The target is a DUF4376 domain-containing protein from Campylobacter fetus.

Target sequence: MLKFRAYELWKANRANAVERIEVTLNNCKLYDSGDVDDSVIFQGDETSQNRIARALSVASSANLTSTLWTAKNNKVYELKIEQLAQILLKAGQAQTQIWNTDRPE

Starting nanobody, numbered sequentially along the chain: QVQLQESGGGLVQAGGSLRLSCAASGSTSNILVMGWYRQAPGKEREFVAAILSGGRTVYADSVKGRFTISRDNAKNTVYLQMNSLKPEDTAVYYCAVWVRGSRLASYWGQGTQVTVSS

Predicted structure:
Amino acid sequence: MLKFRAYELWKANRANAVERIEVTLNNCKLYDSGDVDDSVIFQGDETSQNRIARALSVASSANLTSTLWTAKNNKVYELKIEQLAQILLKAGQAQTQIWNTDRPE
Amino acid sequence: QVQLQESGGGLVQAGGSLRLSCAASGSTSNILVMGWYRQAPGKEREFVAAILSGGRTVYADSVKGRFTISRDNAKNTVYLQMNSLKPEDTAVYYCAVWVRGSRLASYWGQGTQVTVSS
Repeated sequence: MLKFRAYELWKANRANAVERIEVTLNNCKLYDSGDVDDSVIFQGDETSQNRIARALSVASSANLTSTLWTAKNNKVYELKIEQLAQILLKAGQAQTQIWNTDRPE
Repeated sequence: QVQLQESGGGLVQAGGSLRLSCAASGSTSNILVMGWYRQAPGKEREFVAAILSGGRTVYADSVKGRFTISRDNAKNTVYLQMNSLKPEDTAVYYCAVWVRGSRLASYWGQGTQVTVSS
């Protein structure tokens, strides 16, 4: 009985942790002003990762060097493609680390 | 499951060249992004280069024009050709991949040391 409850708690805690994945970037250029912000936080959950992957595919097909991306502060940034790739790889790493924690017995 | 095996690191004099390799094995069909990061002693891990599934390459400004990322799709291997090496390029270089549709979304290698002496 305790093993089943611990497993369900473990599973729920990981799902919650994945939903809260964030990636912080520096040198992000605001779309409207061109001002450069540091310590900008982006959503990195699984849905966001999939959206980033699609945006990278579109940017590759359209030969874009940047794309518009909304940060967690609801501001729109003109992110370079390498910044999007950084978000994706770091968020994916965080997700992998979350799921690699040992299961309760 | 994806396993990454890095190779090609070493000691080289400034101005020299090295070629890093990262072979991916396992369930590799949905790898959409492959890239390289590096971490120098006392510094944060930083982006170096990436290659997207369509072949598009992107580079950090500090390496553009000196480093070239490429991919051999038949071998699921990504390469980093590093030319005109500087002491500032000294770091542990990490291969990383992002996999679509995998619960374990990214995989990272153990790293390979590159040391550039003056």

Every structure and outcome here comes from computer prediction, not from measurement.

Would Val33Leu/Leu104Pro leave the nanobody binding any differently from its parent, the starting design? Yes, more strongly, by prediction. In CDR1, Leu33 keeps valine's contact with target Leu89 and also reaches Ala85, plausibly filling that nonpolar surface better. In CDR3, Pro104 still rests on target Trp99 but leaves Thr96. Neither change can take sole credit, and both carry forward into the new parent.

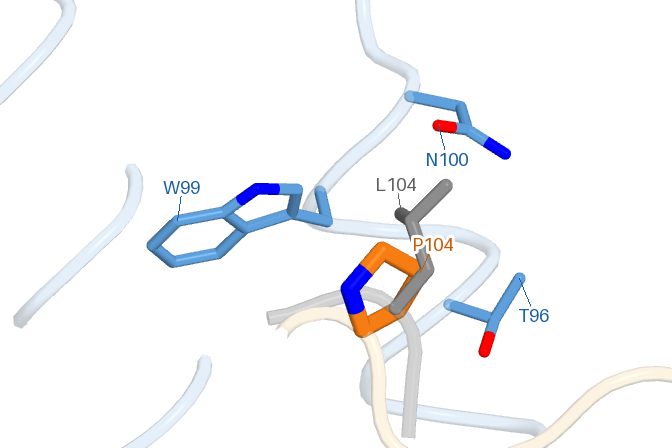
Leu104Pro near target Thr96 and Trp99, with the old side chain gray, the new one orange and target residues blue. Here and below, any dashes link polar atoms that lie close in one sampled model; the description keeps to bonds found in a majority of the models.

Is Tyr59Lys/Ser106Asp an upgrade over the parent? No, it is a large predicted downgrade, with no reliable docking. Tyr59 in CDR2 only grazed target Glu82, whereas Ser106 in CDR3 lay against target Gly92 and made a backbone hydrogen bond to Thr96. So snug a spot may not accommodate a charge.

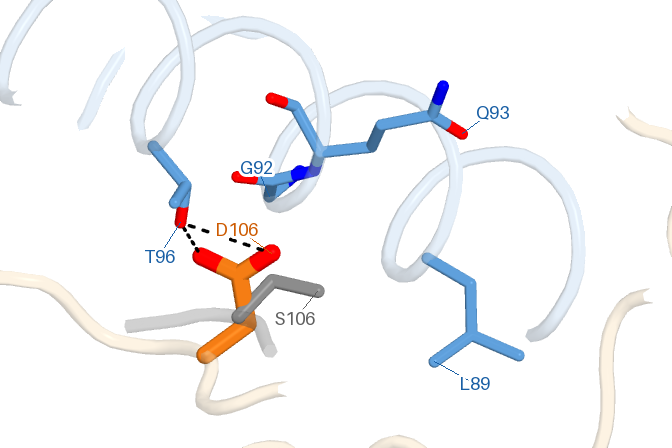
Ser106Asp with target Leu89, Gly92, Gln93 and Thr96.

Is the interaction likely to be reinforced by Leu32Phe/Arg103Ile? No, it is predicted to stay much as it is. Phe32 in CDR1 extends from target Ala53 to Leu56 and Leu88. Ile103 in CDR3 keeps target Trp99 but loses arginine's salt bridge to Glu46. Gain and loss may cancel, and the parent stays.

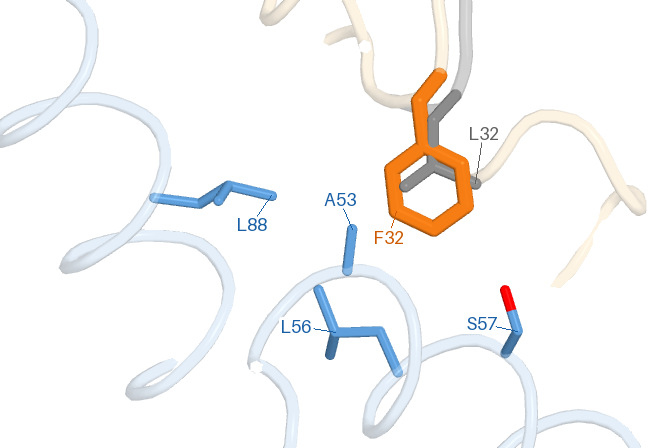
Leu32Phe with target Ala53, Leu56 and Leu88.

Does Trp98Leu/Arg103Ser make the nanobody bind better? No, predicted binding is far worse, and the model finds no convincing arrangement. Trp98 in CDR3 covered target Gln49, Ala53 and Leu88 and hydrogen-bonded to Gln49. Leucine is smaller and has no side-chain donor, while serine cannot replace Arg103's salt bridge.

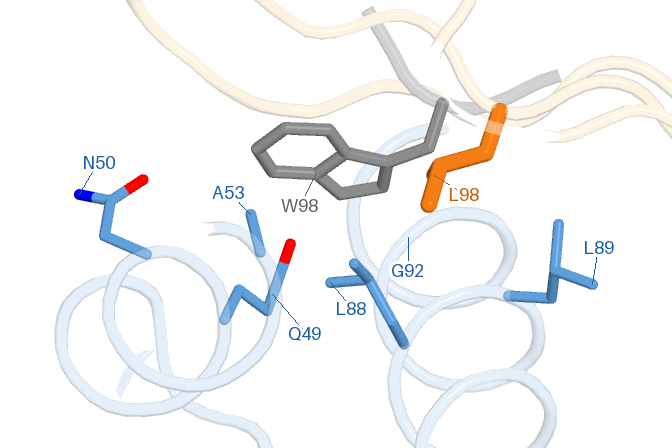
Trp98Leu with target Gln49, Ala53 and Leu88.

How would binding shift with Arg56Ile/Trp98Arg? It is predicted to weaken sharply. In CDR2, Ile56 still touches target Ser60 but loses arginine's hydrogen bonds to the backbone of Ala59 and Leu64. Arg98 keeps the Gln49 bond and Leu88 contact, but no longer packs against Gln49 or Ala53. A flexible, charged chain seems a poor substitute for a broad ring.

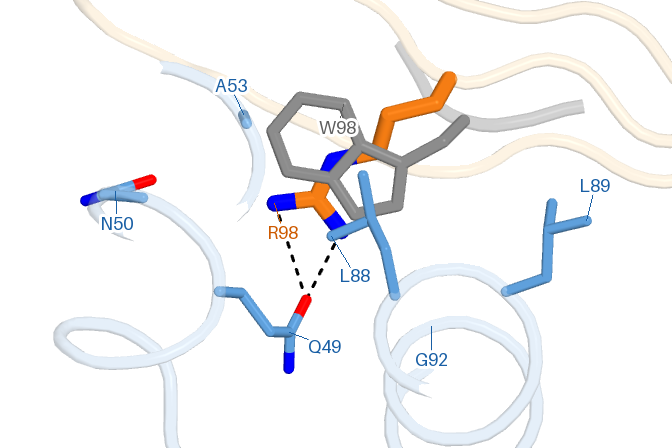
Trp98Arg with target Gln49, Ala53 and Leu88.

Which direction does binding move with Arg100Gly/Pro104Leu? In the model it stays about flat. Position 100 in CDR3 has no lasting contact either way, and the restored Leu104 meets target Glu46 and Gln49 instead of Trp99. Proline therefore seems dispensable here. The parent is kept.

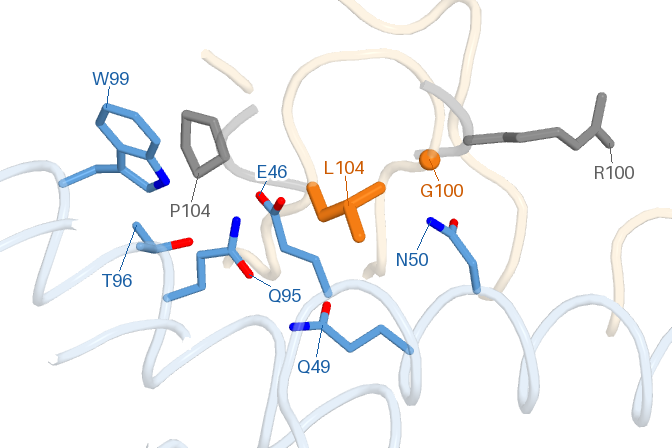
Arg100Gly/Pro104Leu with target Glu46, Gln49 and Trp99.

Would Leu52Gly/Ala96Arg leave the nanobody binding any differently? Yes, much more weakly in the prediction, with no dependable placement. Glycine removes the CDR2 side chain that rested on target Leu56. Arginine puts bulk and charge at the base of CDR3, where alanine just brushed the target's nonpolar Leu89. Either could be responsible.

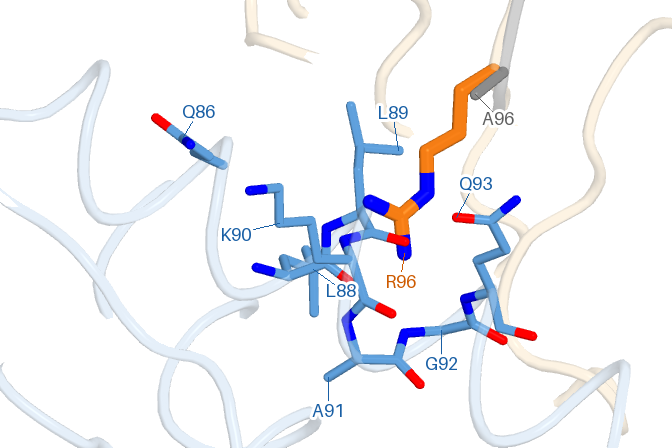
Ala96Arg laid onto the parent's pose, near target Leu89 and Lys90.

Is Trp98Leu/Arg103Tyr an upgrade? No, it is a steep computed downgrade, again without a credible complex. The parent's Trp98 contacts and Arg103 salt bridge are both at stake. Leu98 has now fared badly with two different partners, which points toward the missing tryptophan without isolating it.

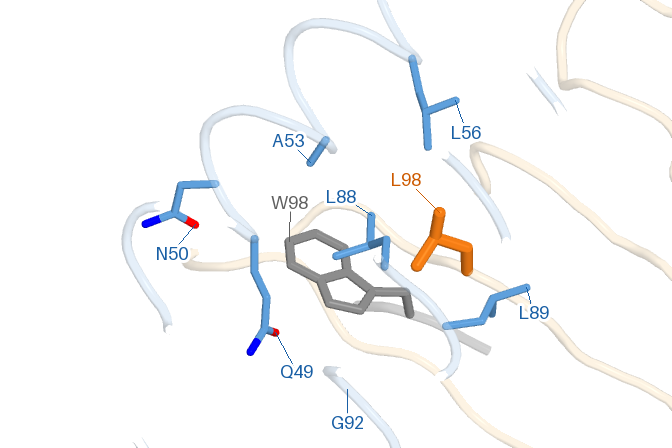
Trp98Leu with target Gln49, Ala53, Leu56 and Leu88.

Is the interaction likely to be reinforced by Gly35Ser/Tyr59Phe? No, it is predicted to be badly undermined, and the docking becomes uncertain. Gly35 in CDR1 made no consistent contact and Tyr59 hardly reached target Glu82, so contacts do not explain this. The nanobody's own structure may be disturbed.

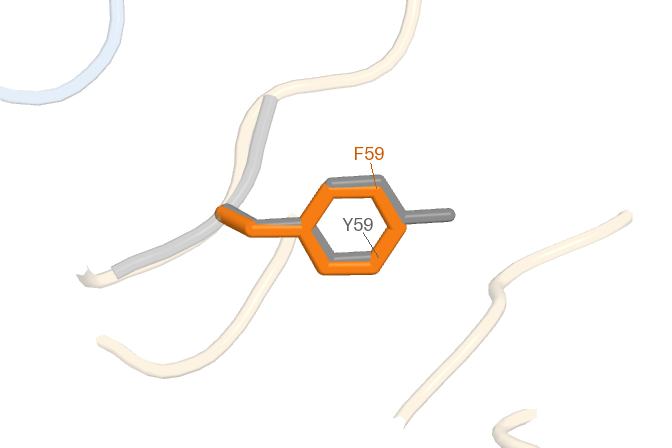
Tyr59Phe laid onto the parent's pose, with no target residue close enough to draw.

Does Arg56Leu/Ala96Phe make the nanobody bind better? No, it is expected to bind worse. Phe96 settles against target Leu89, but the nanobody's Leu33 slips off Ala85. Leu56 in the nanobody keeps target Ser60 while losing the bonds to the Ala59 and Leu64 backbone, which a hydrocarbon side chain cannot make.

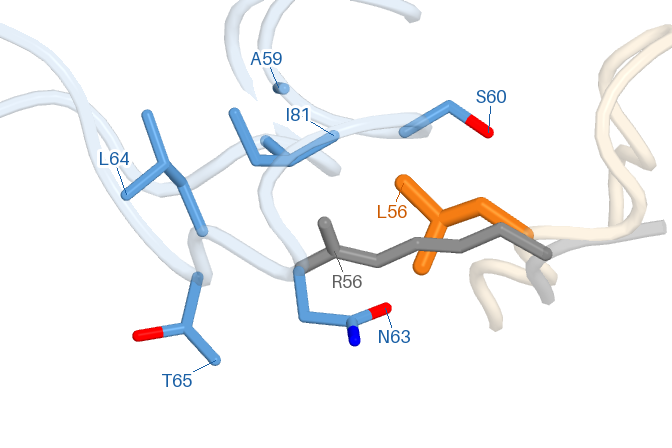
Arg56Leu with target Ala59, Ser60 and Leu64.

How would binding shift with Arg56Trp/Ser106Gln? It would weaken greatly, according to the model. Trp56 spreads over target Ala59, Ser60, Asn63, Leu64 and Ile81, but without arginine's hydrogen bonds. Gln106 stays on target Gly92 and bonds to Gln49, while the backbone bond to Thr96 disappears. Wider contact apparently does not repay the lost bonds.

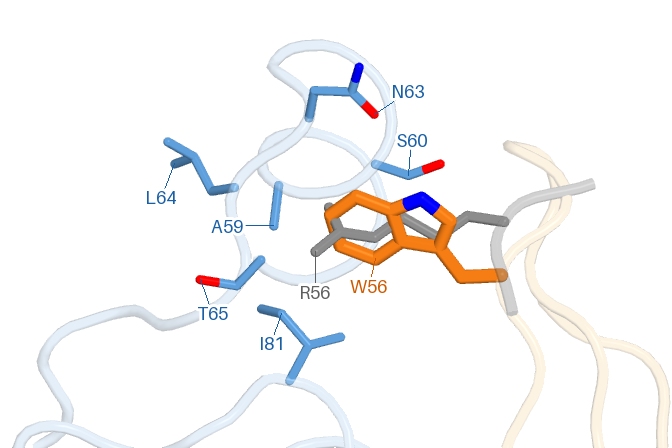
Arg56Trp with target Ser60, Asn63, Leu64 and Ile81.

Which direction does binding move with Arg56Val/Arg103Tyr? Downward, as computed. Val56 retains only target Ser60, and Tyr103 touches Glu46 without a salt bridge and leaves Trp99. The complex still forms in the model, suggesting that Tyr103 alone did not cause the earlier loss of docking with Leu98.

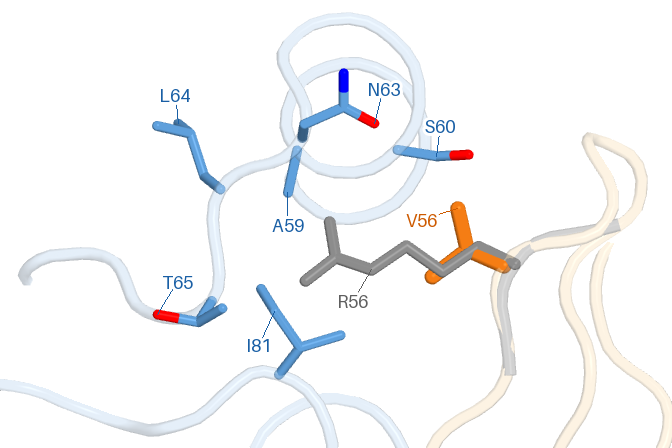
Arg56Val with target Ala59, Ser60 and Leu64.

Would Tyr59Asp/Arg103Leu leave the nanobody binding any differently? Yes, more weakly, by prediction. Leu103 holds target Trp99 but gives up the Glu46 salt bridge, and Asp59 brings a like charge to the edge of target Glu82. Repulsion is possible, though it cannot explain why designs with Lys59 and Phe59 also suffered.

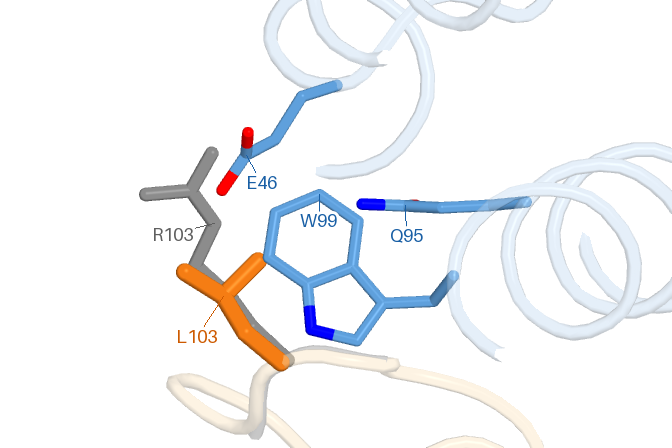
Arg103Leu with target Glu46, Gln95 and Trp99.

Is Ser53Pro/Ala105Ser an upgrade? Yes, a predicted upgrade. Ser53 in CDR2 had no stable contact, whereas Pro53 lies against target Leu56 and Ser57 and makes a backbone hydrogen bond to Ser60. The nanobody's Leu52 moves from target Leu56 to Ser60 and Ile81, and its Arg56 adds Asn63. Ser105 in CDR3, like alanine, only skims the target. Proline's rigid ring may seat the loop better, though it is not tested alone. Both changes join the parent.

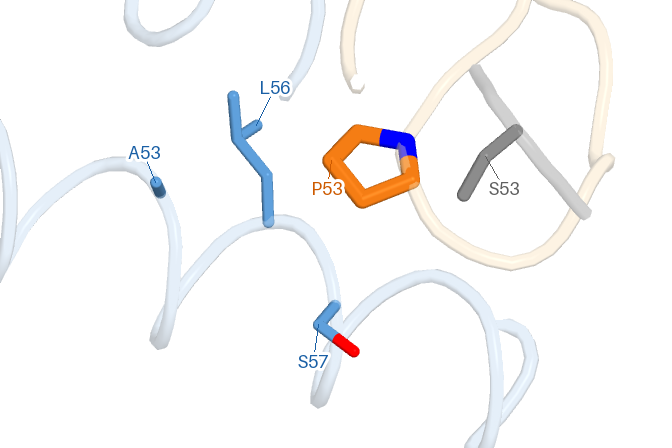
Ser53Pro with target Ala53, Leu56 and Ser57.

Is the interaction likely to be reinforced by Leu52Asp/Val58Ala? No, the model has it undermined. Asp52 hydrogen-bonds to target Ser60 and Ala58 touches Glu82, but both CDR2 positions let go of Ile81. Uncovering that hydrophobic side chain probably costs more than the new bond returns.

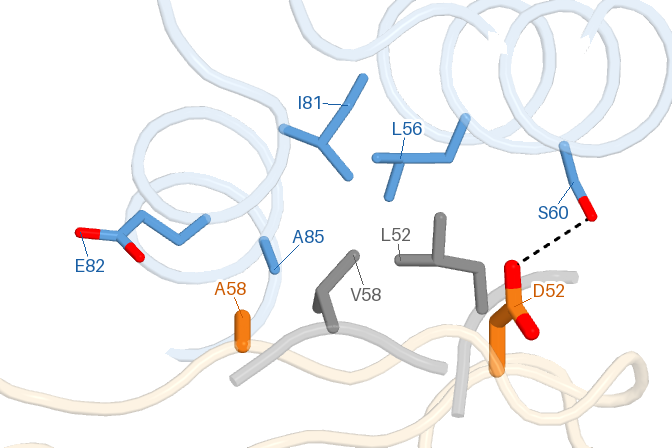
Leu52Asp/Val58Ala with target Ser60, Ile81 and Glu82.

Does Arg56Trp/Ser102Gln make the nanobody bind better? No, predicted binding is worse. Trp56 keeps its contacts with target Ser60 and Asn63, including a backbone bond to Ser60, but loses the bonds to Ala59 and Leu64. In CDR3, Ser102 scarcely met target Glu46 and Gln102 finds no regular partner, so losing arginine is the likelier cause.

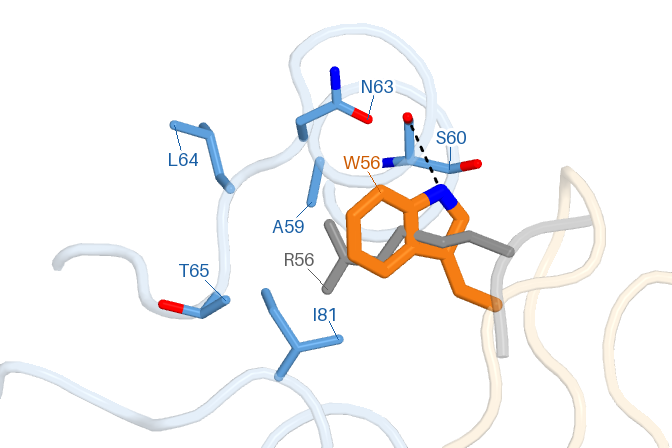
Arg56Trp with target Ala59, Ser60, Asn63 and Leu64.

The best design overall carries Val33Leu/Ser53Pro/Leu104Pro/Ala105Ser. It is predicted to bind far better than the start, with moderate confidence in its modelled interface.

Final sequence: QVQLQESGGGLVQAGGSLRLSCAASGSTSNILLMGWYRQAPGKEREFVAAILPGGRTVYADSVKGRFTISRDNAKNTVYLQMNSLKPEDTAVYYCAVWVRGSRPSSYWGQGTQVTVSS

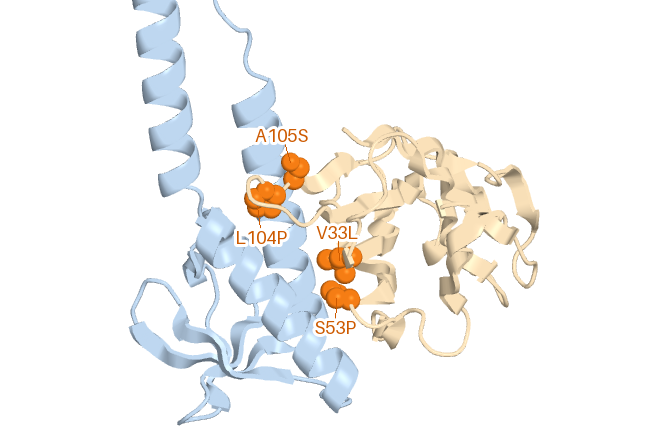
The final complex, with the target pale blue, the nanobody pale orange and side chains that differ from the start as orange spheres.

What does this target want from a binder? The predictions favor nonpolar cover for its helices: Leu33 on target Ala85, Leu88 and Leu89, Pro53 on target Leu56 and Ser57, and Leu52 and Val58 on target Ile81. The framework's Tyr37, Phe47 and Trp108 add contacts with target Leu89, Glu82 and Gln93, respectively.

They also favor well-placed hydrogen bonds: Trp98's broad ring and donor at target Gln49, Arg56 reaching the backbone of target Ala59 and Leu64, and a small Ser106 against the helix around target Gly92 and Thr96. Positions 100 and 104 look more tolerant.

Because changes came in pairs, the cautions are inferences. The predictions argue against replacing Trp98, trading Arg56 for a hydrophobic residue, enlarging Ser106 or Ala96, and shrinking or charging the side chains over target Ile81. They also favor leaving Gly35 and Tyr59 alone, although these have little or no contact with the target.